Mutating an antibody Fv against a DUF2922 domain-containing protein

The target was a DUF2922 domain-containing protein from Enterococcaceae.

Target sequence: MKKLTMTFLNEAGNKTYLKPTVASEDLAADKVKEVMDSITDLDLFEKSGEKMYVETKSAKYTETTVTELF

Starting Fv, numbered sequentially along each chain (H: marks heavy-chain residues, L: marks light-chain residues, and target residues have no prefix): VH: QITLKESGPTLVKPTQTLTLTCTFSGFSLSSYRVVDSWIRQPPGKALEWLASILALGIPLNNPSLKSRLTVTKDTSKNQVVLTMTNMDPVDTATYYCARDDGKTKARQTFDIWGQGTLVTVSS VL: DIQMTQSPSSLSTSVGDRVTITCRASQDIGKKLAWYQQKPGKAPKLLIYAASSLQSGVASRFSGSGSGTDFTFTISSLQPEDVATYFCQQYKGGTATFGQGTKLEIK

All structures and binding effects here were predicted from computer-generated interfaces, and none was measured.

The first variant combined H:Y32N, H:L60D and L:K32R. H:Tyr32 had rested against Lys31, Glu34 and Val35, with backbone hydrogen bonds to Glu34 and Ser38. H:Leu60 had touched Leu44, and L:Lys32 had formed a salt bridge with Asp43. When binding was examined, the prediction was a large loss relative to the starting design, which remained the parent sequence. The variant could not be placed reliably on the target. Replacing two large, hydrophobic side chains with small polar ones may have mattered, but no mutation was isolated.

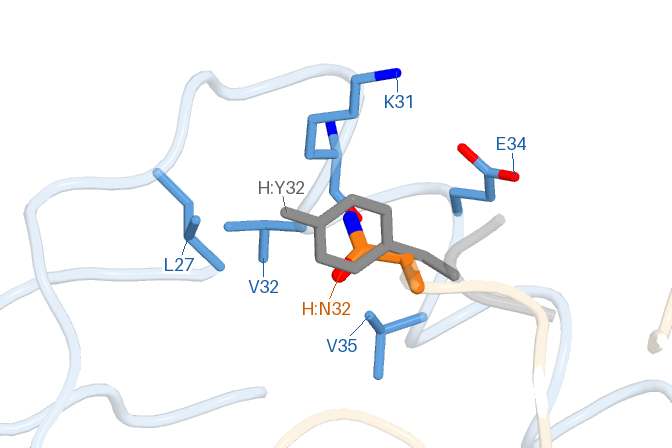
H:Y32N laid onto the parent pose near Leu27, Lys31, Glu34 and Val35, with the old side chain gray, the new one orange and target residues blue. Each close-up shows one of several predicted models, with close polar atoms joined by dashes; some don't hold up in repeat predictions, and the text doesn't count them.

Next, H:Y32I changed the same helix-facing tyrosine, and H:A106N replaced an alanine that touched Ser38 and Leu42 and made a backbone hydrogen bond to Asp41. Together they severely compromised predicted affinity. No dependable pose emerged. Isoleucine may have been a poor substitute for a flat ring, or asparagine too bulky for the alanine's space.

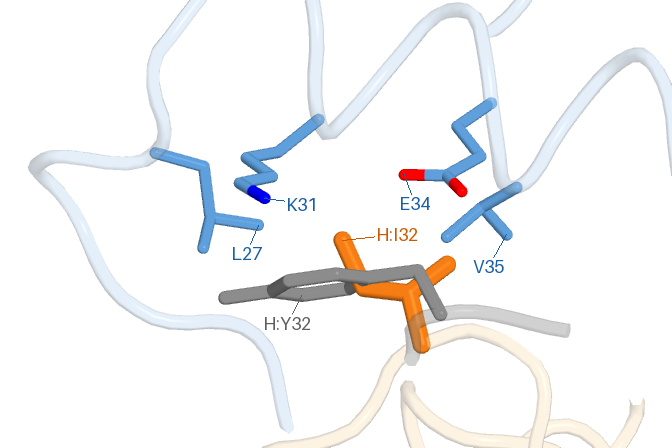
H:Y32I beside Leu27, Lys31, Glu34 and Val35.

H:G57N and H:L60R altered a glycine that grazed Val22 and the leucine against Leu44. When modeled, the pair appeared to impair binding. H:Asn57 met Val22, while H:Arg60 touched Phe45 and hydrogen-bonded to the Leu44 backbone. H:Val35 gained Leu44 and H:Leu54 gained Phe45, but L:Lys92 lost Phe45 and L:Gly94 lost its backbone bond to Leu42. The rearrangement may have cost more than it supplied.

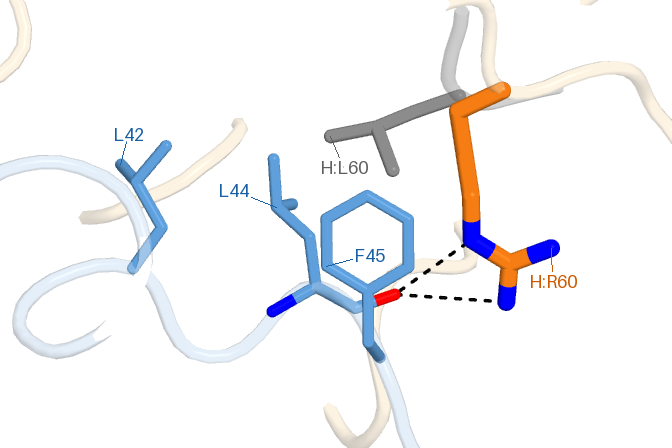
H:L60R with Leu42, Leu44 and Phe45.

L:G94R replaced the glycine whose backbone hydrogen-bonded to that of Leu42. The computed result was a large loss of binding relative to the parent sequence. There was no trustworthy pose to inspect, but glycine permits close approaches and unusual backbone angles, and arginine plausibly interfered with one or both.

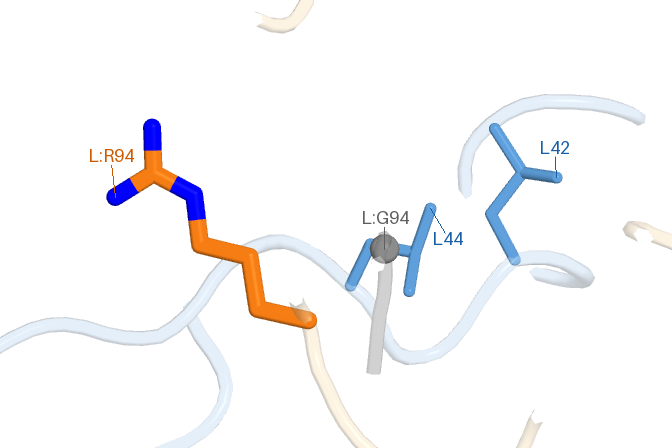
L:G94R next to Leu42 and Leu44.

H:T104I changed a CDR-H3 threonine with no consistent target contact. Introduced into the binder, it lowered predicted affinity. H:Ile104 leaned on Asp41 and H:Leu60 reached Phe45, while H:Lys105 and L:Lys92 lost those respective partners. Offering a carboxylate a hydrocarbon in place of a lysine was probably a poor exchange.

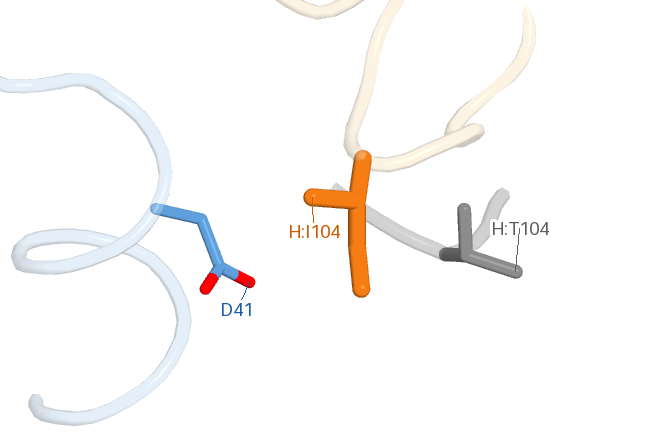
H:T104I near Asp41, with the parent binder laid onto the new pose.

H:G57Q, L:S53N and L:K92R came together. H:Gly57 had only brushed Val22, L:Ser53 had no regular partner, and L:Lys92 had lain against Phe45. Modeling suggested that binding was essentially unaffected, and the parent sequence was retained. L:Arg92 still met Phe45, and neither new amide engaged the target steadily, so the interface chemistry probably changed little.

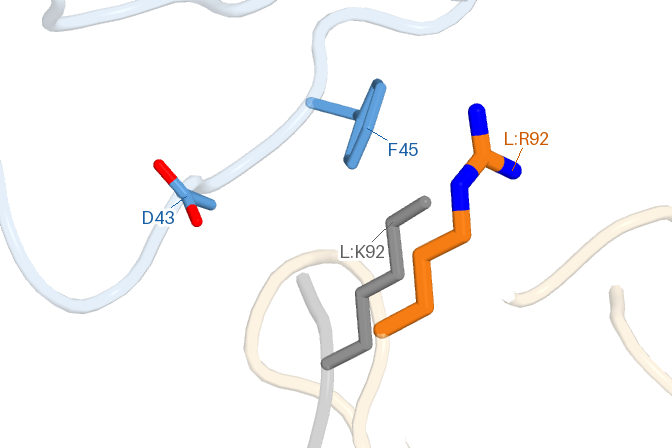
L:K92R alongside Asp43 and Phe45.

H:K105R and L:K92Y replaced lysines that touched Asp41 and Phe45, respectively. Predicted binding showed a gain, and this variant became the parent sequence. H:Arg105 added a salt bridge to Asp41, L:Tyr92 contacted both Asp43 and Phe45, and L:Lys32 hydrogen-bonded to the Asp41 backbone. Arginine pairs well with carboxylates, and an aromatic ring suits a phenylalanine neighbor, so either mutation or both could have helped.

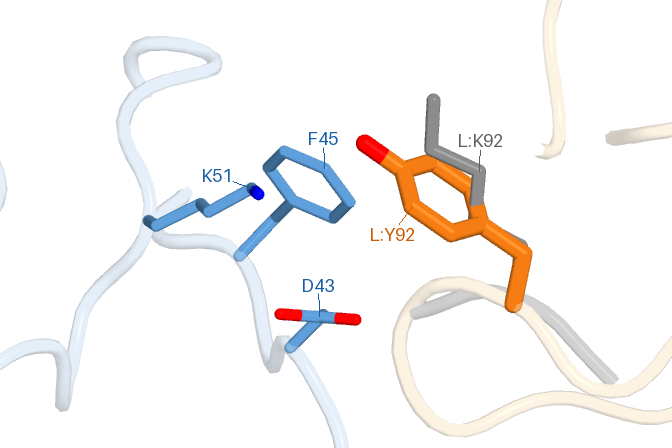
L:K92Y with Asp43, Phe45 and Lys51.

L:S53N was then tried alone, at a CDR-L2 serine that made no stable contact. Expected affinity was about conserved, and the mutation was not kept. The asparagine also found no partner, which suggested that this position lay outside the interface.

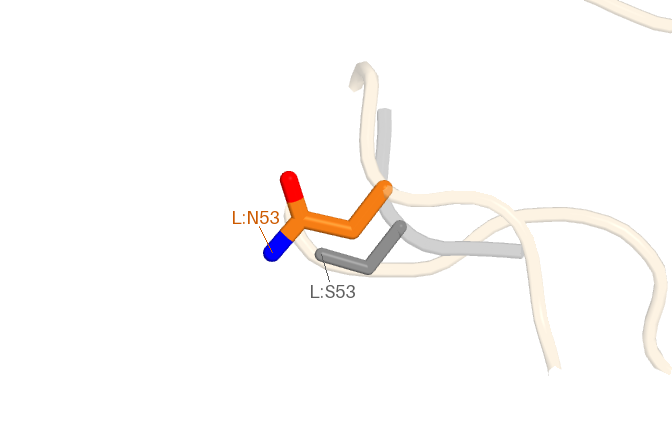
L:S53N, with no target residue close enough to draw.

H:Y32F was paired with L:G94R. H:Tyr32 by now touched Leu27 as well as its earlier partners, and L:Gly94 still bonded to the Leu42 backbone. In the model, the combination appeared to impair binding severely. No reliable pose was found. Because L:G94R had already caused a large loss alone, this variant could not reveal whether the tyrosine hydroxyl mattered.

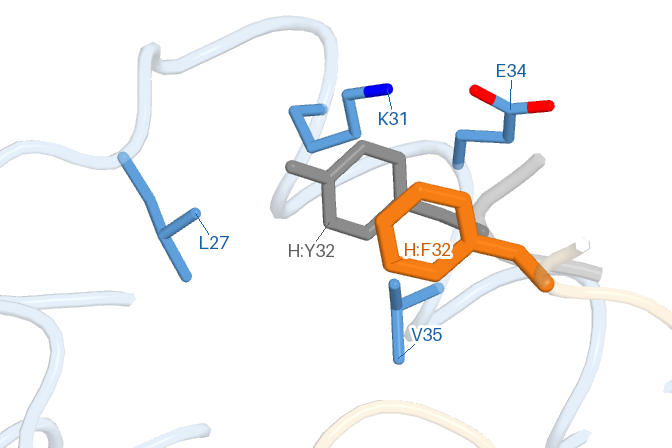
H:Y32F among Leu27, Lys31, Glu34 and Val35.

H:T109V, L:K31N and L:S53N all changed residues without lasting target contacts. The result for binding was a predicted loss relative to the parent sequence. The new residues were similarly unengaged, although H:Tyr32 lost its backbone hydrogen bond to Ser38. An indirect effect on loop shape was possible, but the contacts offered no clear explanation.

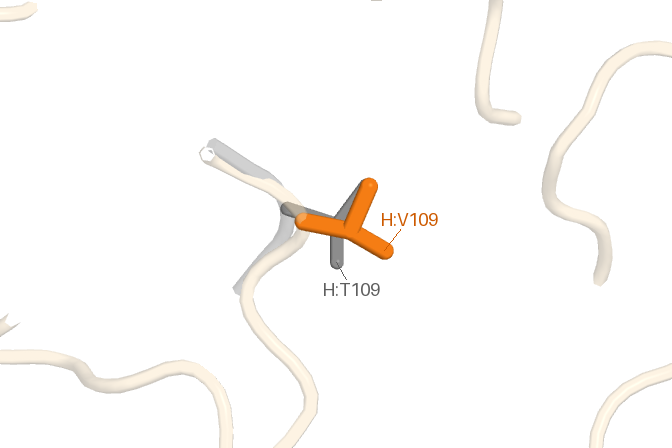
H:T109V, with no target residue within drawing range.

Another variant joined H:G57N, H:D111A and L:K31N. The glycine had skimmed Val22, and the other two residues had no steady partners. These mutations improved computed affinity, and all three entered the parent sequence. H:Asn57 settled against Val22, H:Leu54 reached Ile39, and H:Arg33 shifted its packing from Glu34 to Ser38, gaining a backbone hydrogen bond there. H:Tyr32 and H:Ala106 gave up their links to Ser38. The heavy chain may have sat better on the helix, but no single mutation could be credited: both asparagines had also appeared in poorer variants, and H:D111A was not tried alone.

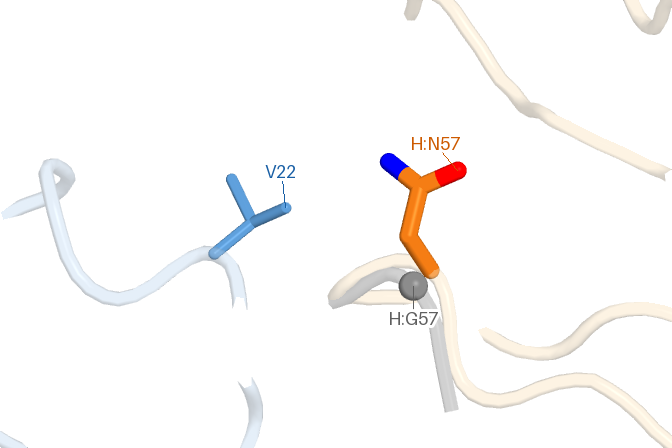
H:G57N beside Val22.

H:R33N and L:G94D replaced the arginine that touched and hydrogen-bonded to Ser38 and the glycine bonded to Leu42. Modeled together, they appeared to weaken binding greatly. The complex had no convincing arrangement. Both a positive and a negative replacement for L:Gly94 had now accompanied large losses, hinting at a problem of size or backbone geometry, though H:R33N may have contributed.

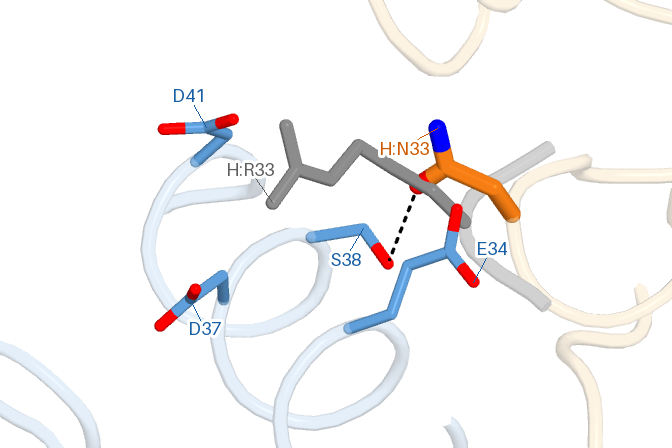
H:R33N near Glu34, Asp37, Ser38 and Asp41.

H:R107I changed a CDR-H3 arginine that lay against Ser38, Asp41 and Leu42 and formed a salt bridge with Asp41. Predicted binding fell far below that of the parent sequence. Isoleucine touched the same residues but could not form the bridge. Elsewhere, H:Arg33 shifted its packing back to Glu34, and L:Lys32 gained a hydrogen bond to the Asp41 backbone. Since the packing partners at the mutated position survived, the missing charge pair was the likeliest cause.

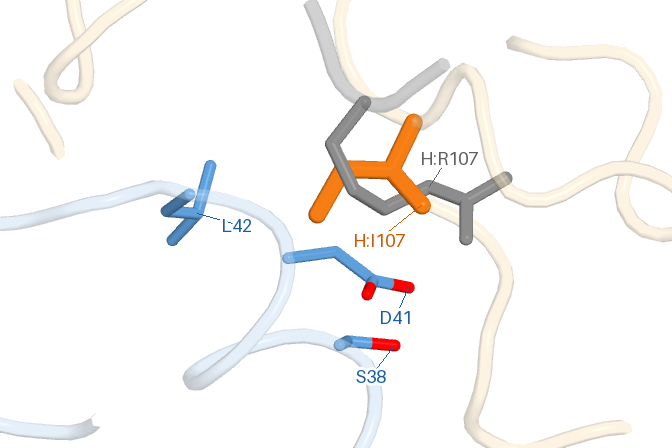
H:R107I with Ser38, Asp41 and Leu42.

L:G93N altered a CDR-L3 glycine in only faint contact with the target loop from Leu42 to Phe45. Its introduction improved predicted affinity, and it was carried into the parent sequence. L:Asn93 rested on Phe45 and hydrogen-bonded to its backbone, while L:Lys32 gained packing against Asp43 and H:Leu60 lost Leu44. The short amide probably helped by reaching a backbone group that glycine had left unused.

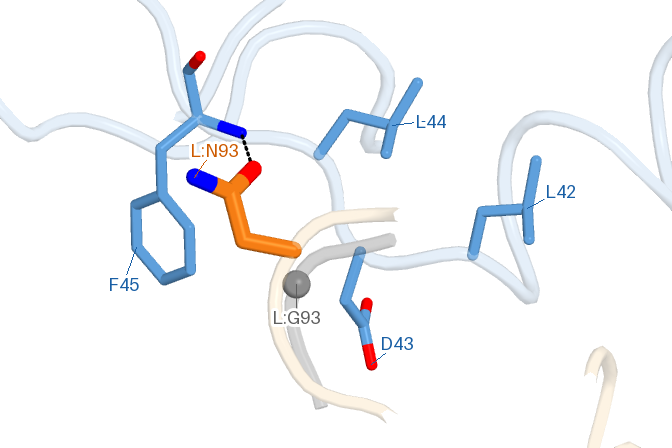
L:G93N along Leu42, Asp43, Leu44 and Phe45.

H:Y32K, H:R105K and L:Y91H were applied together. H:Tyr32 had contacted Leu27, Lys31, Glu34 and Val35, H:Arg105 had paired with Asp41, and L:Tyr91 had no persistent contact. Modeling indicated sharply impaired binding, and the mutations were dropped. No pose was secure enough to interpret. Lysine in place of the H:Tyr32 ring may have suited Leu27, Val35 and the like-charged Lys31 poorly, but the three effects could not be separated.

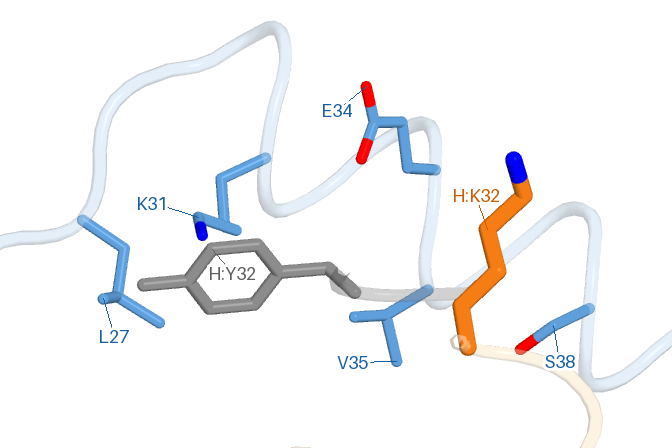
H:Y32K near Leu27, Lys31, Glu34, Val35 and Ser38.

The best design overall carried H:G57N, H:K105R, H:D111A, L:K31N, L:K92Y and L:G93N. It had a confidently modeled interface and was predicted to bind far better than the starting Fv.

Final sequence: VH: QITLKESGPTLVKPTQTLTLTCTFSGFSLSSYRVVDSWIRQPPGKALEWLASILALNIPLNNPSLKSRLTVTKDTSKNQVVLTMTNMDPVDTATYYCARDDGKTRARQTFAIWGQGTLVTVSS VL: DIQMTQSPSSLSTSVGDRVTITCRASQDIGNKLAWYQQKPGKAPKLLIYAASSLQSGVASRFSGSGSGTDFTFTISSLQPEDVATYFCQQYYNGTATFGQGTKLEIK

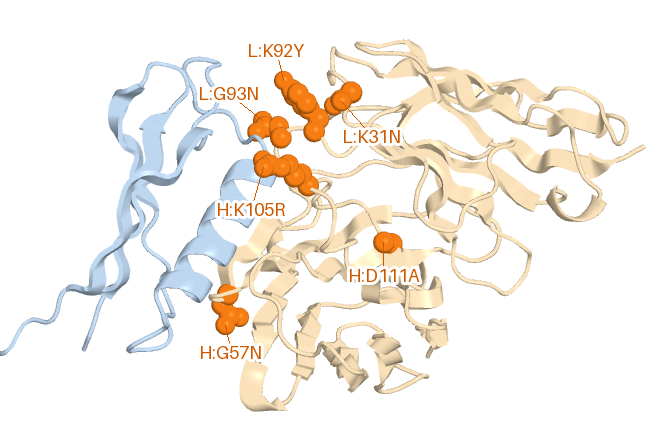
The whole final complex, with the target pale blue, the binder pale orange and side chains that differ from the start as orange spheres.

Taken together, the predictions favored hydrophobic packing along the target helix, with positive charge facing its acidic end. H:Tyr32 and H:Leu56 covered Leu27 and Val35, H:Ile58 met Leu18 and Pro20, and H:Leu54, H:Leu60 and H:Gln108 gathered around Leu42. H:Arg33, H:Arg105 and H:Arg107 formed salt bridges with Asp41, the case for arginine being clearest at H:Arg107, and L:Lys32 paired with Asp43. At Phe45, the favored arrangement was aromatic L:Tyr92 beside hydrogen-bonding L:Asn93, with L:Gly94 left as glycine.

The predictions argued against isoleucine in place of H:Thr104 or H:Arg107 next to Asp41, and against a bulky or charged replacement for L:Gly94. They also favored keeping H:Tyr32 and H:Leu60, although less conclusively, because those residues were only ever changed alongside other mutations.